# Designing a minibinder against 2-dehydropantoate 2-reductase

The target is 2-dehydropantoate 2-reductase from Salmonella enterica.

Target sequence: MKIAIAGAGAMGCRFGYMLLEAGHDVTLIDSWQEHVDAIRSKGLFVETETTQKYYPIPAMLADESQGEFELVILFTKAMQLDSMLQRIKPLLPAAKVVMILSNGLGNIETLEKYVDRQKIYAGVTLWSSELEGGWAYYGHRYRND

Starting binder: MKKPKTPEEALKKMKENAEELRKEAKKNPDLNIDGVISSKNALFLFEAIMEYAESEEDRKKLIKLFMKEVDKLIK

Folding the sequences together gives this model.
């Protein structure tokens, strides 16, 4: 599967390399020029208790993002979500799923400015692990239209 | 058990959650219940992968489960 990780911070890089190791096509997308350049030239440095090596992985600047990705996973902070979505806007029409793996009531409303509601899958808040959180999964009763 | 450490614990909890959600769907027929279930499972598996899994082998199995839930959302 072709996967874009939007936000190549600590969590985005960690989850991205795990998906790459599992055999998926993973591309890292970030706004930090020096970080993207380092990944493109040297690969992603991964350090675990047992491993210290560079993983070859595609990376691109958000402003220069291109290609077709079936899954887009957003790891940006809520304050930066709108800016990231504006920068990666060319990728969004081809995406089948746009996913945020963090909490935020405003995240769904921000995503709807750029992505069809039926493609939006937001995470559950950790304080809502019960059926009561079912409304939070869609934010406000989403329907496939 | 609310915080699964193994793939087996995660699968058991996912099945329990799915059954509970389907009961709730009978009360609210406008819900896209299959999408809700897959989204909850994906988040639940992500948390297990990043925060609770204790071995690299378990994380690899949980990643496979995560991607299976994503495949359901894509279809």
């Amino acid at each position: 599967m072709k996967i874009a990780i939007a936000g190549a911070g600590a969590m985005g890089c960690r989850f991205g390399y795990m998906l790459l190791e599992a055999g998926h096509d993973v591309t890292l997308i970030d706004s930090w020029q020096e970080h993207v350049d380092a990944i493109r030239s040297k690969g992603l440095f991964v350090e675990t208790e047992t491993t210290q090596k560079y993983y070859p992985i595609p990376a691109m600047l958000a402003d220069e993002s291109q290609g077709e990705f079936e899954l887009v996973i957003l790891f940006t902070k809520a304050m930066q979500l709108d800016s990231m979505l504006q920068r990666i806007k060319p990728l969004l029409p081809a995406a089948k799923v746009v996913m945020i793996l963090s909490n935020g009531l405003g995240n769904i409303e921000t995503l709807e400015k750029y992505v069809d509601r039926q493609k939006i899958y937001a995470g559950v808040t950790l304080w809502s692990s019960e059926l009561e959180g079912g409304w939070a999964y869609y934010g406000h009763r989403y329907r496939n239209d | 058990m609310k915080k699964p450490k193994t793939p087996e614990e995660a699968l058991k909890k996912m099945k329990e959650n799915a059954e509970e959600l389907r009961k709730e769907a009978k009360k609210n027929p406008d819900l896209n219940i299959d999408g809700v279930i897959s989204s909850k499972n994906a988040l639940f598996l992500f948390e297990a992968i990043m925060e609770y899994a204790e071995s690299e082998e378990d994380r690899k199995k949980l990643i496979k489960l995560f991607m299976k839930e994503v495949d359901k959302l894509i279809k």

All structures and effects on binding described here come from computation rather than experiment.

## Round 1: V36I + F66M

Does V36I + F66M bring about stronger binding than the starting sequence offers?

Prediction: No, binding weakens. The binder's Phe66, in helix 3, packs against target Phe15 and Met99, whereas Met66 keeps only Phe15 as the pose shifts. Position 36 makes no steady contact either way, so losing the broad aromatic ring is the likelier cause. The starting design remains the parent sequence.

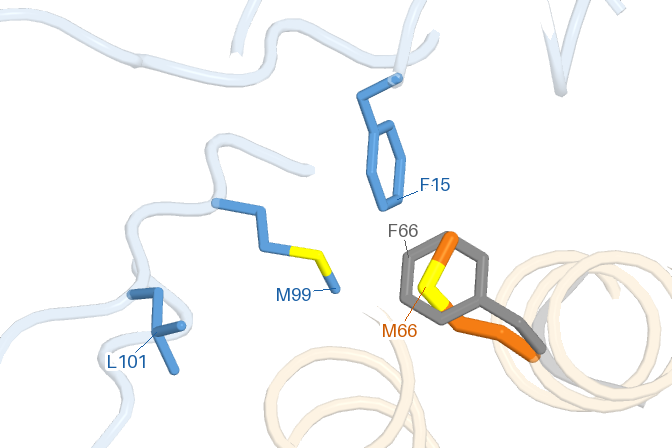
F66M beside target Phe15, Met99 and Leu101, with the old side chain gray, the new one orange and target residues blue. Here and below, any dashes link polar atoms that lie close in one sampled model; the text follows the consensus of the predictions, so the two can differ.

## Round 2: K2H + K40G

Does K2H + K40G favour binding or disfavour it?

Prediction: Neither, it seems. In the binder, Gly40 gives up the faint contact of Lys40 with target Leu131, while His2 just grazes target Trp127. Neither lysine appears to contribute much, and the parent sequence stays.

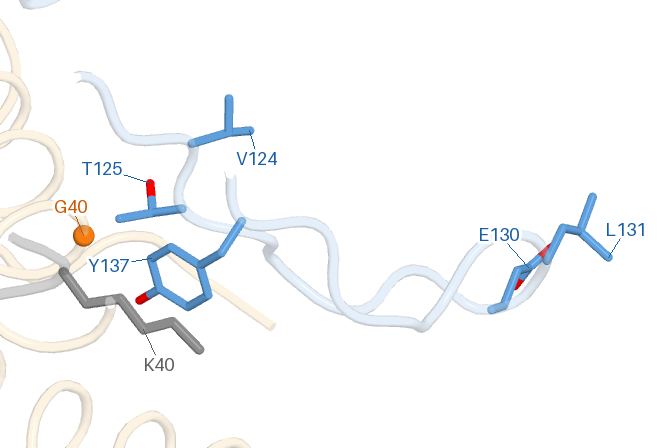
K40G with target Val124, Thr125, Glu130, Leu131 and Tyr137.

## Round 3: N32S + F66D

How does N32S + F66D look for binding?

Prediction: Very poor; binding deteriorates sharply. The variant has no reliable pose, so its contacts cannot be read. The binder's Asn32 is a loop residue without a steady partner, but its Phe66 lies against target Phe15 and Met99. Burying a charged aspartate there would strip it of water with little compensation, which probably explains the loss. Both substitutions are dropped.

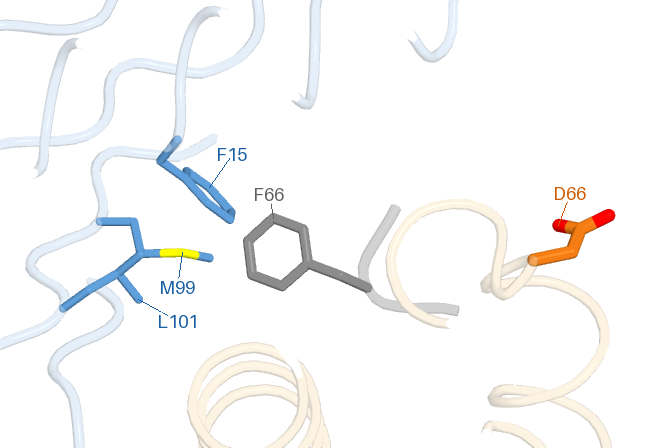
F66D laid onto the parent's pose, near target Phe15, Met99 and Leu101.

## Round 4: K2A + F66Q

What would you expect K2A + F66Q to do to the strength of binding, if anything?

Prediction: Probably weaken it. The binder's Gln66 only brushes target Phe15 and Met99, and position 2 has no steady contact before or after. In the shifted pose, binder Glu56 gains a hydrogen bond to target Tyr17, but binder Met67 loses target Ile3. Even an uncharged polar group seems to suit this greasy patch poorly, and the pair is discarded.

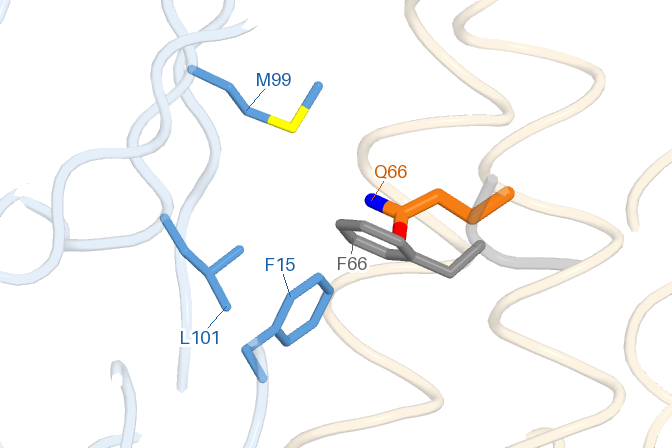
F66Q with target Phe15, Met99 and Leu101.

## Round 5: N32V + L43V

Is it correct to say that the N32V + L43V variant outperforms the parent sequence in binding the target?

Prediction: Incorrect; it underperforms. The binder's Val43, in helix 2, meets target Gly123 just as Leu43 does, and position 32 still has no steady partner. Valine is shorter and less suited to a helix than leucine, but the contacts do not explain the decline. Neither substitution is kept.

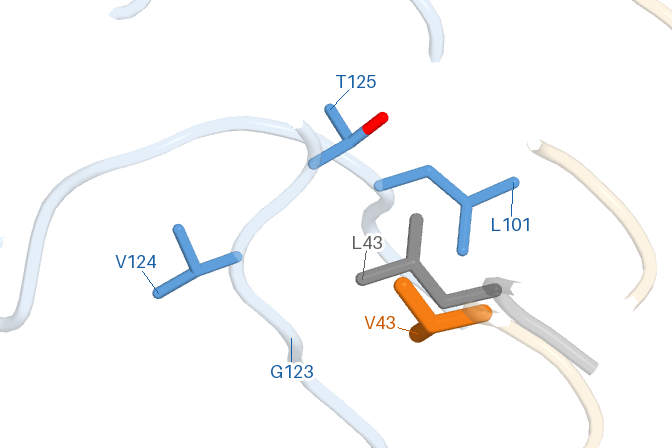
L43V with target Leu101, Gly123, Val124 and Thr125.

## Round 6: K40H + A42S

Does the K40H + A42S variant show enhanced affinity over the parent sequence?

Prediction: No, comparable. The binder's Ser42 sits against target Met99 more fully than Ala42 does, while its His40 loses the light touch on target Leu131. As the pose shifts, binder Phe66 gains target Leu101, but binder Ile63 leaves target Phe15 and Leu19. Gains and losses may cancel, and the parent sequence stands.

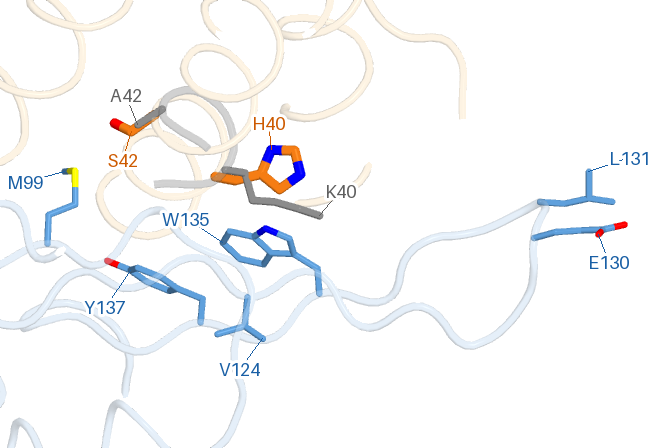
K40H + A42S with target Met99, Val124, Glu130, Leu131, Trp135 and Tyr137.

## Round 7: F46S + I74R

Does F46S + I74R produce stronger binding than the parent sequence?

Prediction: No, binding weakens. The binder's Phe46, in helix 2, nestles among target Met11, Phe15, Phe75 and Leu101; the small, polar Ser46 loses Met11 and Phe75. Near the binder's end, Arg74 forms a salt bridge with target Glu70 but surrenders the contact of Ile74 with target Val97. The ion pair apparently cannot repay the lost nonpolar packing, and both substitutions are dropped.

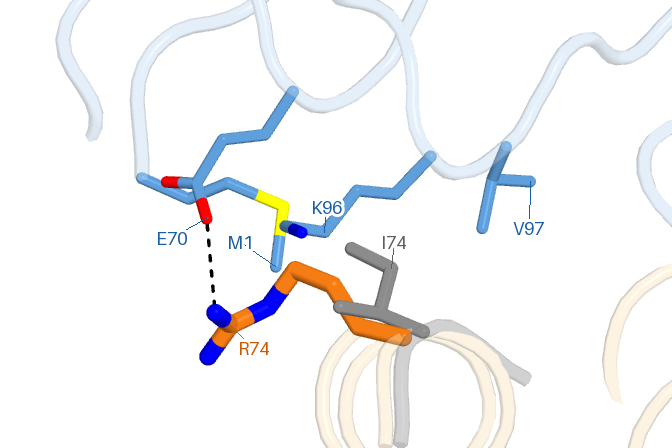
I74R with target Met1, Glu70, Lys96 and Val97.

## Round 8: S39D + F46M

Does S39D + F46M help binding or hinder it?

Prediction: It hinders it. The binder's Met46 loses target Met11 but reaches Ile73 and Met99, and its Asp39 presses on target Tyr121, which Ser39 only skims. New contacts need not be good ones: a flexible chain may fill the hollow less well than a ring, and the carboxylate may be costly to bury. The pair is not retained.

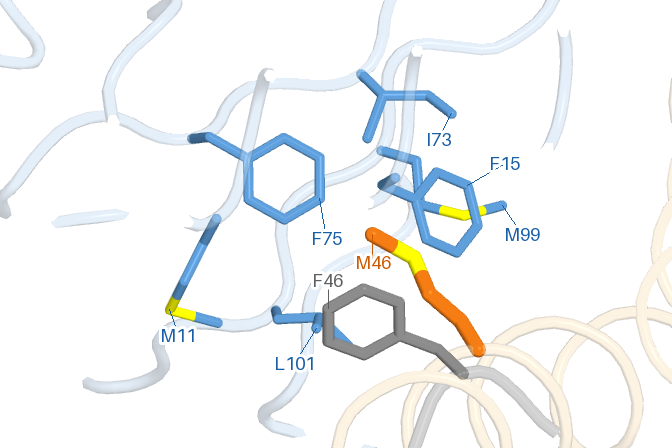
F46M among target Met11, Phe15, Ile73, Phe75, Met99 and Leu101.

## Round 9: L43I + M50A

What is the outlook for binding with L43I + M50A?

Prediction: Unremarkable, with binding about unchanged. Shortening the binder's Met50 to alanine keeps target Met11 and Phe15, loses Met18, and replaces packing on Arg14 with a backbone hydrogen bond. Binder position 43 moves from target Gly123 to Tyr121, and binder Phe46 gains target Ile73 and Met99. This repacking may offset the smaller side chain. The parent sequence stays.

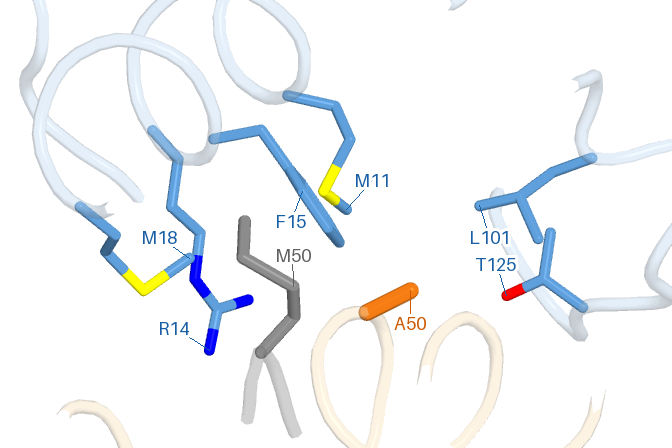
M50A with target Met11, Arg14, Phe15, Met18, Leu101 and Thr125.

## Round 10: E20D + F66L

What effect, if any, would you expect E20D + F66L to have on binding?

Prediction: Probably a weakening. The binder's Leu66 holds target Phe15 but not Met99, and its helix 3 neighbours Ile63 and Met67 also lose packing. Position 20 has no steady contact. Leucine, like methionine, is hydrophobic, so this site seems to need the size and shape of phenylalanine too. The pair is discarded.

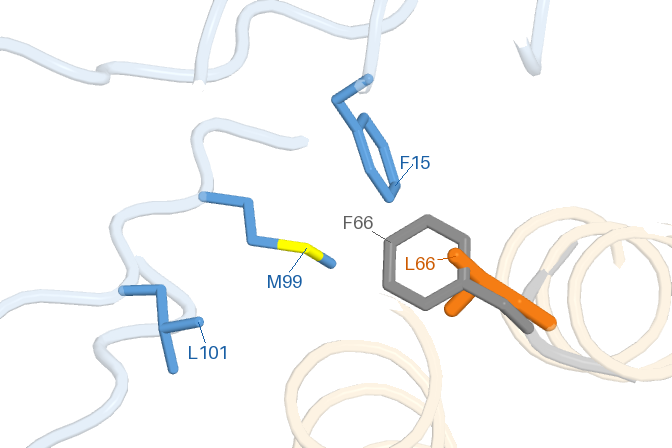
F66L with target Phe15, Met99 and Leu101.

## Round 11: G35K + K40F

Is it correct that G35K + K40F binds the target better than the parent sequence?

Prediction: Correct; it outperforms the parent. Neither new helix 2 residue touches the target steadily, but the pose shifts: binder Leu43 gains target Met99 and Tyr121, and binder Phe46 gains target Ile73. Replacing a flexible glycine may steady the helix, though the two substitutions cannot be separated. This variant becomes the parent sequence.

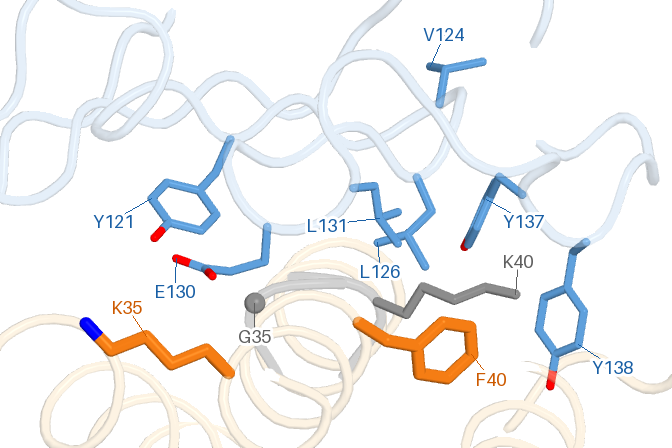
G35K + K40F with target Tyr121, Val124, Leu126, Glu130, Leu131, Tyr137 and Tyr138.

## Round 12: N32I + M50A

Does N32I + M50A enhance affinity over the new parent sequence?

Prediction: No, affinity is diminished. The binder's Met50 now lies against target Met11, Phe15, Phe75 and Leu101, and Ala50 keeps only Met11. Alanine was tolerated in round 9, so the long side chain may matter more in this pose. Binder Ile32 makes no steady contact but could share the blame. Neither is kept.

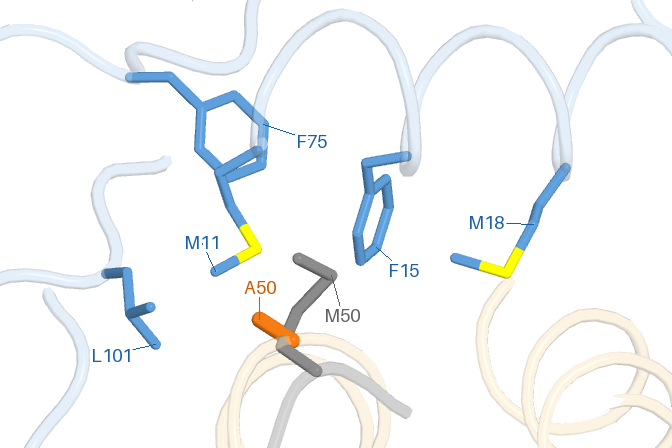
M50A with target Met11, Phe15, Met18, Phe75 and Leu101.

## Round 13: Y52F + K60M

Does Y52F + K60M lead to stronger binding than the parent sequence gives?

Prediction: No, binding weakens. The binder's Lys60, in helix 3, forms a salt bridge with target Glu21. Met60 packs against target Met18, Glu21 and Ala22 but cannot balance the acid's charge. With binder loop position 52 making no steady contact, the lost bridge is the likelier cause. The parent sequence stands.

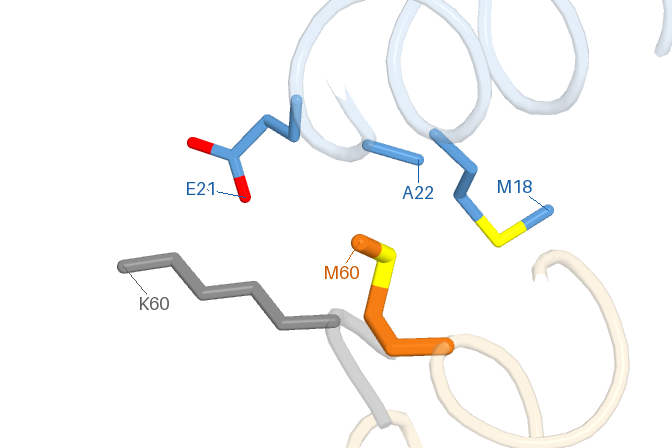
K60M with target Met18, Glu21 and Ala22.

## Round 14: L31I + M50I

Is L31I + M50I favourable or unfavourable for binding?

Prediction: Neither, it seems. The binder's Ile50 preserves the packing on target Met11, Phe15, Phe75 and Leu101, while loop position 31 has no steady partner. Set beside round 12, this suggests that nonpolar bulk matters more here than methionine itself. The pair is not carried forward.

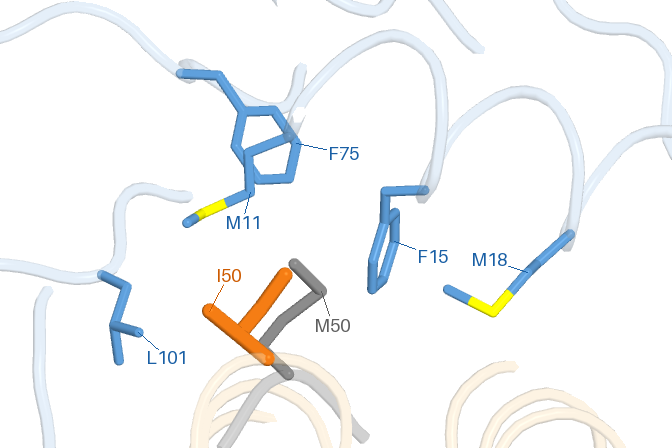
M50I with target Met11, Phe15, Met18, Phe75 and Leu101.

## Round 15: S39A + A53P

How does binding look with S39A + A53P?

Prediction: Promising: binding improves. The binder's Ala39 rests on target Tyr121, as Ser39 now does, but has no hydroxyl to bury and favours a helix. Binder Pro53 makes no steady contact, yet may stiffen its loop: in the shifted pose, neighbouring Tyr52 settles on target Arg14 and Met18. Either substitution could be responsible, and both enter the parent sequence.

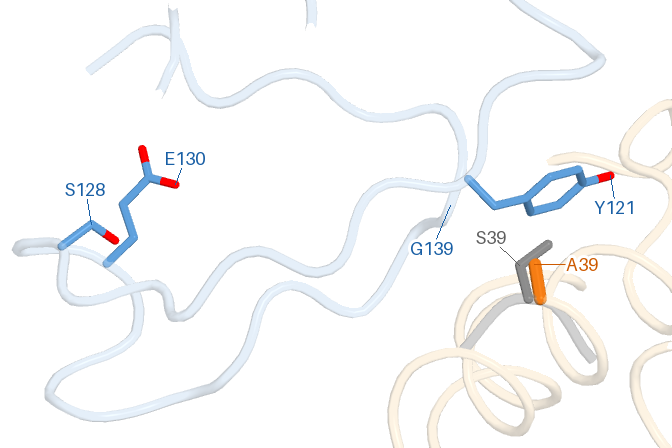
S39A with target Tyr121, Ser128, Glu130 and Gly139.

## Round 16: N17K + L31I

What would you expect of N17K + L31I for the strength of binding?

Prediction: Probably a strengthening. The binder's Asn17, in helix 1, has no steady partner, whereas the longer Lys17 reaches target Trp127. Lysine can lay its hydrocarbon chain and positive charge against an aromatic ring. Binder Ile31 makes no steady contact and was part of a neutral pair in round 14, so Lys17 is the likelier contributor. Both are kept.

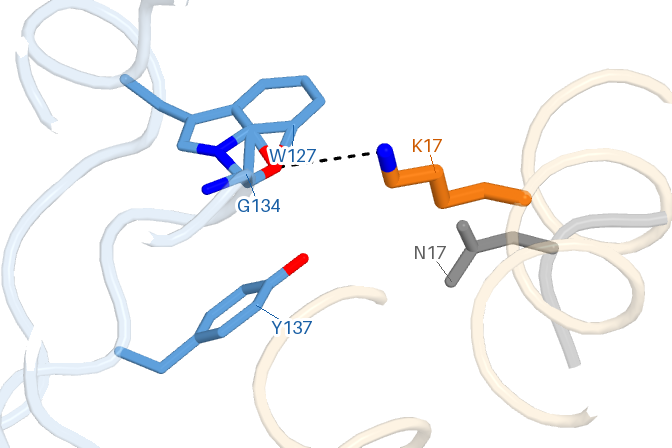
N17K with target Trp127, Gly134 and Tyr137.

## The resulting design

The best design carries N17K + L31I + G35K + S39A + K40F + A53P. Its interface is modelled with confidence, and its predicted binding is far stronger than that of the starting sequence.

Final binder: MKKPKTPEEALKKMKEKAEELRKEAKKNPDINIDKVISAFNALFLFEAIMEYPESEEDRKKLIKLFMKEVDKLIK

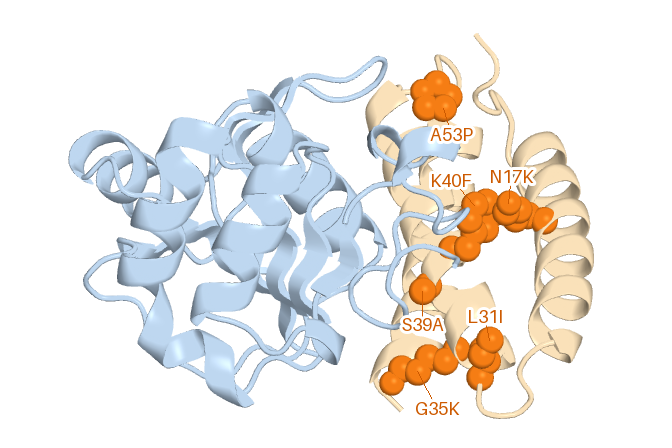
The final complex, with the target pale blue, the binder pale orange and side chains that differ from the start as orange spheres.

## What this target wants from a binder

The predictions favour a hydrophobic face on binder helices 2 and 3, centred on Phe46 and Phe66. Both rings pack against target Phe15, Ile73 and Met99, and every variant replacing either is predicted to bind less well, though each carries a second substitution. Binder position 50 suits methionine or isoleucine, and Leu43 covers target Met99 and Tyr121 to Gly123. The binder's Ile49, Ile63, Met67, Val70 and Leu73 extend this face but are never varied.

At the edges, the predictions favour a small alanine at binder position 39 against target Tyr121, and lysines at binder positions 17 and 60, near target Trp127 and Glu21 respectively. Helix-friendly residues and a stiffer loop may help indirectly. In the final model, binder Lys35 and Phe40 also reach target His140 and Tyr137.

The predictions argue against small, polar or charged side chains at the aromatic anchors, above all aspartate at binder position 66. They also discourage giving up core packing for a peripheral salt bridge, or removing the positive charge beside target Glu21.